The target, an Rrf2 family transcriptional regulator from Verrucomicrobiota, has the sequence: MRISQKLDYASRAMVHLARKHDGQSVVRADDIAESEAIPSSFLAQILHELKRTGLVTSRRGKTGGWKLASAPAETTLLSVVEALEPESLGQHFDTSGDSGAAVSKTWEEVRQISREILEKHTLESMATSAEPMFYI

The starting binder, a nanobody (VHH) of 118 residues, has the sequence: QVQLVESGGGLVQAGGSLRLSCAASRSDVNIDVFGWYRQAPGKQRELVADIKSSGKTYYADSVKGRFTIARDNAKNTAYLQMNSLKPEDTAVYYCNALVLEDDDILLWGQGTQVTVSS

Folding the sequences together gives this model.
């Protein structure tokens, strides 16, 4: 599994939104960019992609901003990875050759363990552990 | 509809300079941020610099001190001044812009080639 800069920044943005989540309020993109040290143009790209996949919603206008589409406890880091870069969870190889089946089985086990780890981490759990460590 | 048009690319010797422009087709829209990206052959597109309407800037470490981003809000145009160019700066350079409308719109330009010969 390979974690891109886009996934890292998107995960920071999603956890930030989870920490601010109250069901109604939106968060300005500028506040996310500043708090999470994400370049503004890249964050704009990320937020629009997250919206297209249904993980966030936006409110228009000068008082507008972004919020999670679902409760933080119901959204996992796996959901973020699958929405933005499902290929990062690994590819499937054919089982050709004398060793292909055995090697493929090992790769599938690694992929499955990776998915299980990502599924265990909710945005809620990550939001609560991040608060006291990252004051700047 | 709003479109972005990049210009100013070309061939230059190492140590030389180029100035890229990214013009929005309308000056009456509100652009929150302009960004410049580049993509070399076989590489992923990377952010080079951005500039907010406030004038706040970001630069990638690989270009700090050599590149300067600026914007003219009256023309809705962004500029990338590229000095001390190196062969590794060779790429297609893309502009993007976040247009603030009823529904925010992220636009991309079509790209301009920059080639730095050694």
């Amino acid at each position: 599994m390979r974690i891109s800069q886009k996934l890292d920044y998107a995960s920071r943005a999603m956890v930030h939104l989870a920490r601010k989540h109250d069901g109604q309020s939106v968060v300005r993109a500028d506040d996310i960019a500043e708090s999470e040290a994400i370049p503004s143009s890249f964050l704009a790209q990320i937020l629009h992609e997250l919206k297209r996949t249904g993980l966030v919603t936006s409110r228009r206008g000068k008082t507008g901003g972004w919020k999670l589409a679902s409760a933080p406890a119901e959204t996992t880091l796996l959901s973020v990875v699958e929405a933005l870069e499902p290929e990062s969870l690994g590819q499937h190889f054919d089982t050709s050759g004398d060793s292909g089946a055995a090697v493929s089985k090992t790769w599938e086990e690694v992929r499955q363990i990776s998915r299980e780890i990502l599924e265990k981490h909710t945005l809620e759990s990550m939001a609560t552990s991040a608060e006291p460590m990252f004051y700047i | 509809q709003v479109q972005l048009v990049e210009s100013g690319g070309g061939l230059v010797q190492a140590g030389g300079s180029l100035r890229l422009s990214c013009a929005a087709s309308r000056s009456d829209v509100n652009i929150d941020v302009f960004g410049w990206y580049r993509q070399a052959p076989g590489k992923q597109r990377e952010l080079v610099a951005d500039i907010k309407s406030s004038g706040k800037t970001y630069y990638a470490d690989s270009v700090k001190g050599r590149f300067t981003i600026a914007r003219d809000n009256a023309k809705n145009t962004a500029y990338l001044q590229m000095n001390s160019l190196k062969p590794e700066d060779t790429a297609v350079y893309y502009c993007n812009a976040l247009v603030l409308e009823d529904d925010d719109i992220l636009l991309w330009g079509q790209g301009t080639q920059v080639t730095v010969s050694s």

The site centres on target Pro39 and the helix that follows it, including Ser40, Ser41, Ala44, Gln45 and His48. On either side, target Asp30 and Arg60 form salt bridges with the nanobody's CDR2 and CDR3, respectively. Residues are numbered sequentially along each chain, not by an antibody scheme. All structures here are predictions, and every outcome is inferred from them without any measurement. Each variant is made from, and compared with, the best design so far, called the incumbent.

The first variant carries N96K in CDR3, where Asn96 hydrogen bonds to target Ser41. The modelled interface deteriorates, and the starting design stays. The variant cannot be placed reliably on the target, so its contacts are unknown, but a long, charged lysine may fit poorly where a small neutral amide sat.

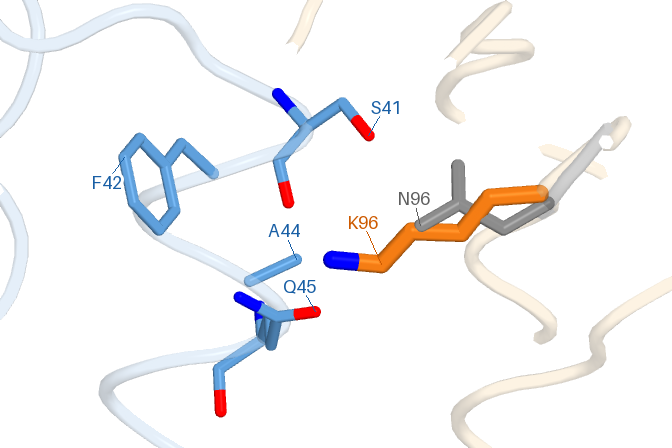
N96K laid onto the earlier design's pose, with the old side chain in gray, the new one in orange and target Ser41, Phe42, Ala44 and Gln45 in blue. The close-ups each come from a single predicted structure, whose polar contacts are dashed; the text counts only contacts that most of the models share.

L98N replaces a CDR3 leucine that lies against target Ala44 and His48. The modelled interface improves, making this variant the incumbent. Asn98 keeps the contact with Ala44 and gives up the one with His48. A polar side chain may be easier to accommodate here, although the contacts alone do not explain the gain.

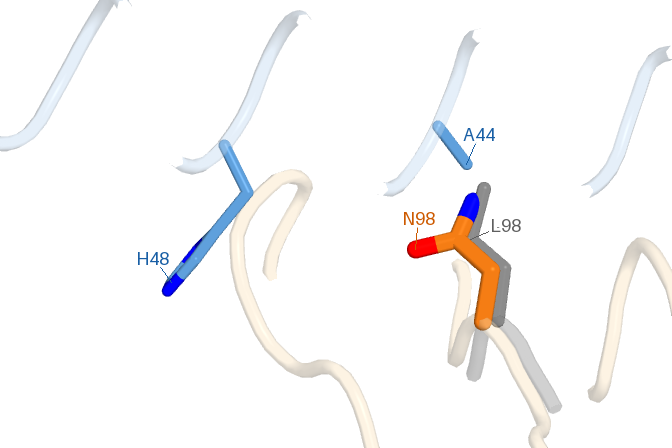
L98N beside target Ala44 and His48.

In CDR2, D50E lengthens an aspartate that hydrogen bonds to the backbone of target Ser40 and Ser41 and rests against Ser41. The modelled interface deteriorates, so Asp50 is retained. Glu50 keeps the backbone bonds and adds contacts, but binder Asn96 loses its bond to target Ser41, and binder Lys52 and Asn98 lose packing. Despite new contacts further along CDR3, the extra methylene probably disturbs the fit around the helix.

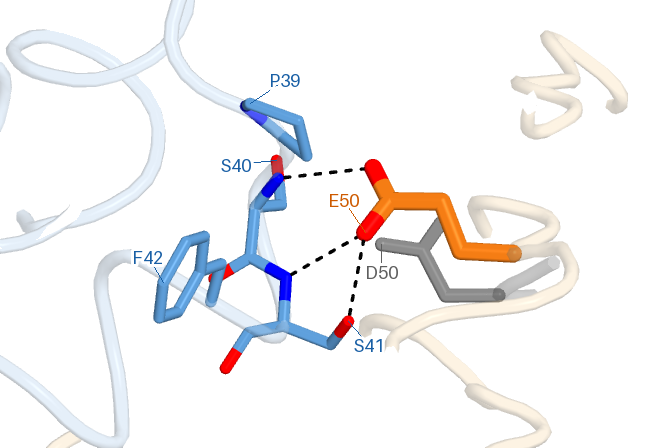
D50E with target Pro39, Ser40, Ser41 and Phe42.

The substitution L106I alters a CDR3 leucine in contact with target Ala44, Gln45 and His48. Here the modelled interface improves, and Ile106 is carried forward alongside Asn98. Isoleucine touches the same residues, so any advantage presumably comes from its branching near the backbone, which could refine the fit or steady the local conformation.

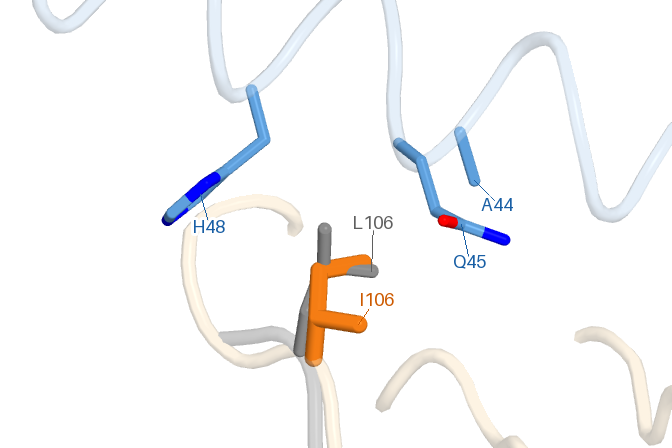
L106I against target Ala44, Gln45 and His48.

The next variant combines V33F in CDR1 with D104Y in CDR3. Val33 sits against target Ser40 and Ser41, while Asp104 hydrogen bonds through its backbone to target His48. The modelled interface deteriorates sharply, and neither substitution is kept. No dependable binding arrangement emerges. Both changes add aromatic bulk that could crowd the interface, and this variant cannot separate their effects.

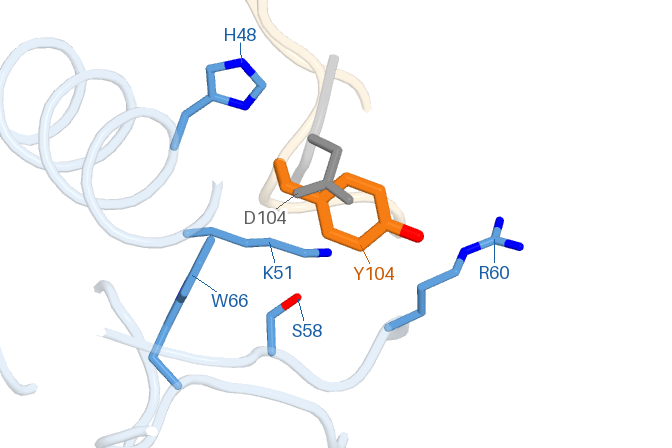
D104Y with target His48, Lys51, Ser58, Arg60 and Trp66.

D50H puts an imidazole in place of the carboxylate that bonds to the backbone of target Ser40 and Ser41. The result is a large deterioration of the modelled interface, and the incumbent stands. The prediction fails to settle on a pose. Backbone NH groups at the start of a helix are good partners for a compact carboxylate, a role that histidine probably cannot fill.

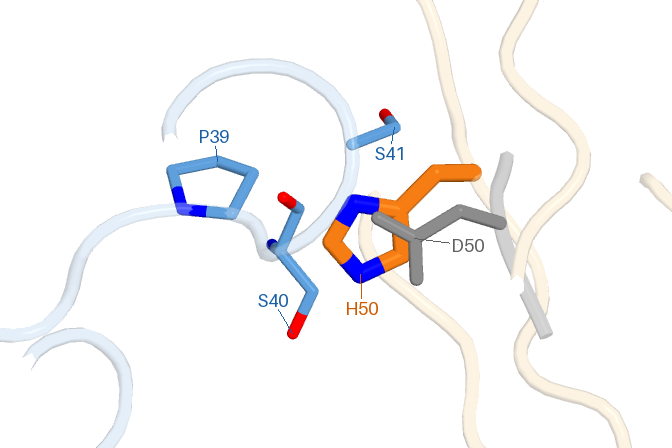
D50H near target Pro39, Ser40 and Ser41.

I105V shortens a CDR3 residue that has no consistent contact with the target. The modelled interface is essentially unchanged, and Ile105 stays. Val105 only grazes target His48, and the backbone of binder Asp102 gains a hydrogen bond to target Arg60. The missing methyl group appears to matter little.

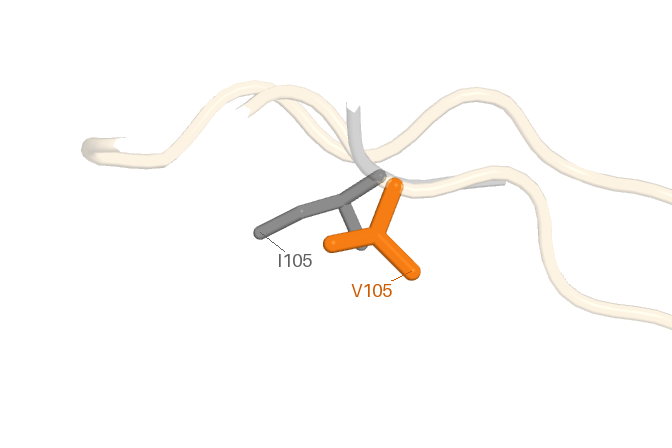
I105V, with no target residue close enough to be drawn.

Y58M and D104E are introduced together. Tyr58 in CDR2 rests on target Pro39, and Asp104 makes its backbone bond to target His48. The modelled interface deteriorates markedly, and both substitutions are dropped. Met58 still meets Pro39, while Glu104 trades the His48 bond for contact with target Trp66. Target Ser41 gains a bond from binder Asp50 but loses its bond to binder Asn96 and its packing with framework Tyr37. Either substitution could be responsible for this rearrangement.

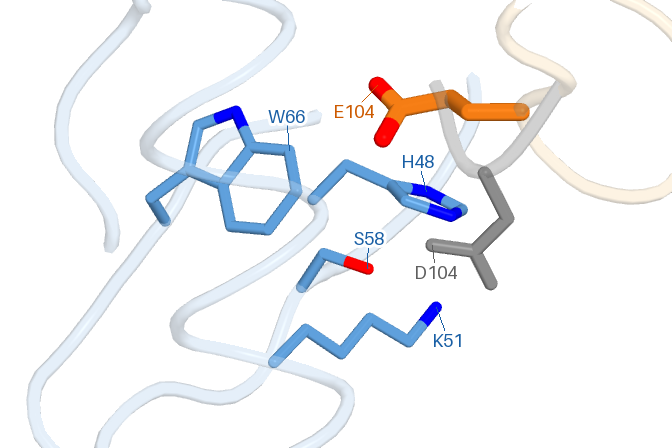
D104E with target His48, Lys51, Ser58 and Trp66.

Another variant pairs K52A with K56R, both in CDR2. Lys52 forms a salt bridge with target Asp30 and touches target Ser40, whereas Lys56 has no persistent partner. The modelled interface improves, and both substitutions join the incumbent. Ala52 makes only glancing contact, but Arg56 takes over the salt bridge, hydrogen bonds to Ser40 and the Asp30 backbone, and lies along target Ala33 and Glu34. Binder Ser54 also bonds to Asp30, and the like charge of binder Asp32 is no longer close to it. The broad guanidinium group plausibly supports this network, perhaps using room left by alanine, but the gain belongs to the pair.

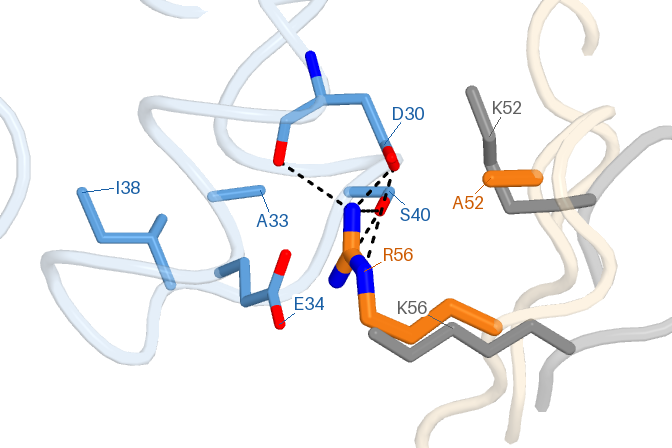
K56R and K52A with target Asp30, Ala33, Glu34, Ile38 and Ser40.

D104Y is now made alone. In this incumbent, Asp104 bonds to target Ser58 and touches target Trp66, in addition to its backbone bond to target His48. The modelled interface holds about level, so the substitution is not adopted. Tyr104 keeps the backbone bond and leans on His48 in place of the other contacts, while binder Asp103 gains a salt bridge to target Lys51. This tolerance points to V33F as the likelier problem in the earlier pair, although the backgrounds differ.

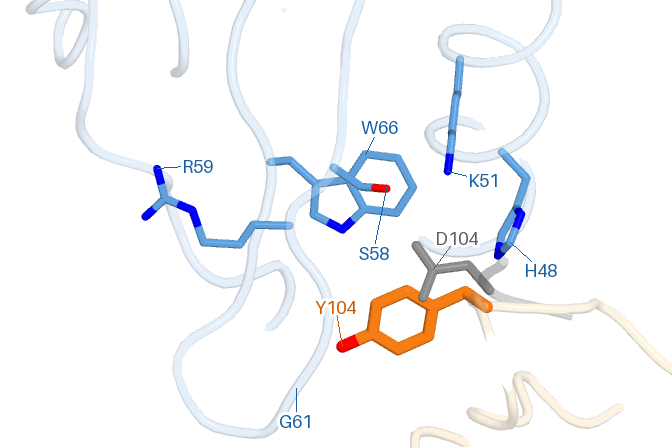
D104Y among target His48, Lys51, Ser58, Arg59, Gly61 and Trp66.

R56S places a small hydroxyl side chain where arginine reaches target Asp30, Ala33, Glu34 and Ser40. The modelled interface deteriorates severely, and Arg56 remains. Ser56 makes no lasting target contact, binder Ser54 loses its bond to Asp30, and binder Asp103 switches from target Arg60 to Lys51. With alanine at position 52, the reach and charge of Arg56 appear necessary to hold this acidic patch.

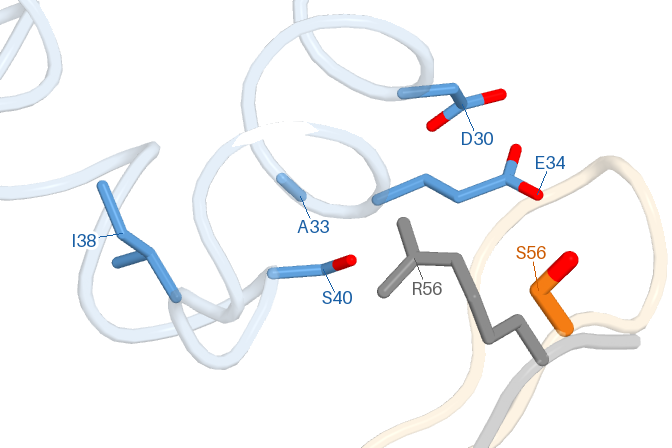
R56S with target Asp30, Ala33, Glu34, Ile38 and Ser40.

With D50Y, an aromatic ring replaces the aspartate that nestles against target Ser40 and Ser41 and bonds to their backbone. A steep deterioration of the modelled interface follows, and the variant is set aside. No reliable pose is obtained. Together with the glutamate and histidine variants, this suggests that position 50 needs both negative charge and a short side chain.

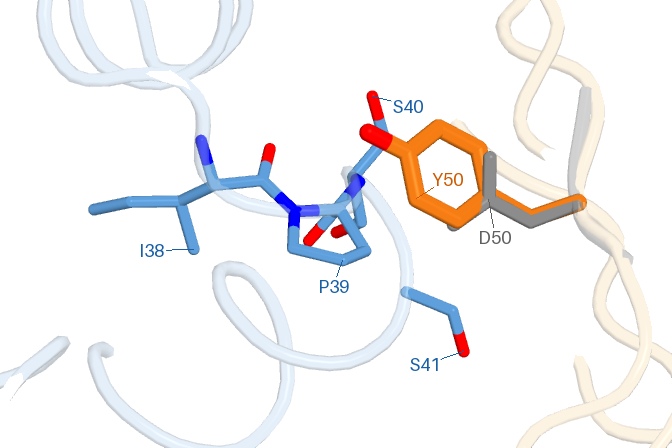
D50Y laid onto the earlier design's pose, near target Ile38, Pro39, Ser40 and Ser41.

N96D converts the amide that bonds to target Ser41 into a carboxylate of similar size. The modelled interface deteriorates greatly, leaving Asn96 in place. Asp96 bonds to both Ser41 and target Gln45, while binder Asp103 loses its salt bridge to target Arg60. The local contacts do not account for so large an effect. Partly burying a charge may be costly here, which would also fit the lysine result.

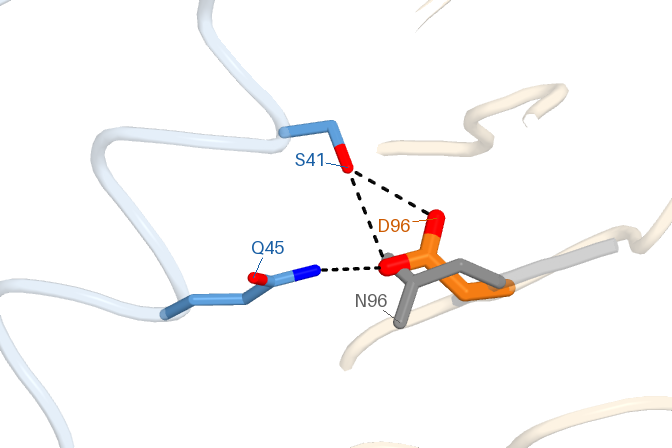
N96D beside target Ser41 and Gln45.

Y58E exchanges the ring resting on target Pro39 for an acidic side chain. The modelled interface deteriorates substantially, and Tyr58 is kept. Glu58 still touches Pro39, but target Ser41 gains a bond from binder Asp50 and loses the one from binder Asn96. The same shift appears in the variant containing Met58, suggesting that a flat ring against the proline positions the binder in a way flexible chains do not.

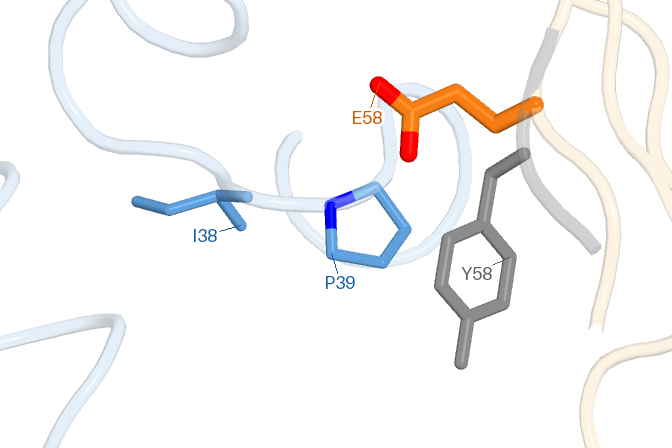
Y58E near target Ile38 and Pro39.

E101A removes a CDR3 carboxylate that has no regular partner on the target. Little changes in the modelled interface, and the incumbent keeps Glu101. Ala101 just brushes target Arg60, and the salt bridge from binder Asp103 to Arg60 disappears. Neither that bridge nor the glutamate seems to contribute much.

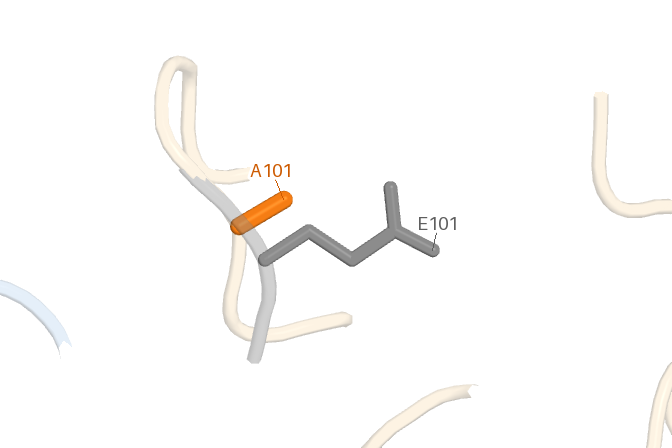
E101A, with no target residue near enough to be shown.

The best design overall carries K52A, K56R, L98N and L106I. Its modelled interface is greatly improved over the start and is predicted with moderate confidence. Its sequence is: QVQLVESGGGLVQAGGSLRLSCAASRSDVNIDVFGWYRQAPGKQRELVADIASSGRTYYADSVKGRFTIARDNAKNTAYLQMNSLKPEDTAVYYCNANVLEDDDIILWGQGTQVTVSS

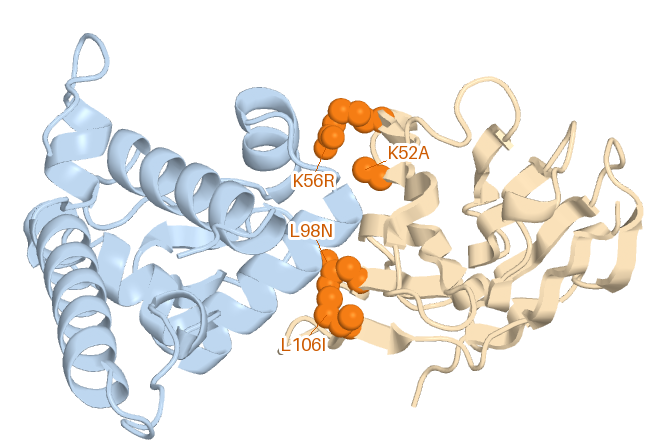
The whole final complex, with the target in pale blue, the binder in pale orange and side chains that differ from the start as orange spheres.

The predictions favor a binder that fits closely around target Pro39, Ser40 and Ser41. On the binder, this calls for a short carboxylate at position 50 to meet the helix backbone, a neutral amide at 96 to bond with Ser41, and a tyrosine ring at 58 against the proline. Binder Val33, Tyr37 and Leu47 complete this patch, though none is varied alone. At the acidic patch around target Asp30, the favored arrangement is binder Arg56 with Ala52 and Ser54. Along target Ala44, Gln45 and His48, binder Asn98 and Ile106 are each preferred to leucine.

Binder positions 101, 104 and 105 tolerate the single substitutions tried, without benefit. The predictions argue against enlarging Asp50, putting either charge at 96, replacing Tyr58 with a flexible chain, shortening Arg56 to serine and, less certainly, adding bulk at 33. Added contacts alone are a poor guide to predicted binding, since Glu50 and Asp96 both gain hydrogen bonds while the modelled interface deteriorates.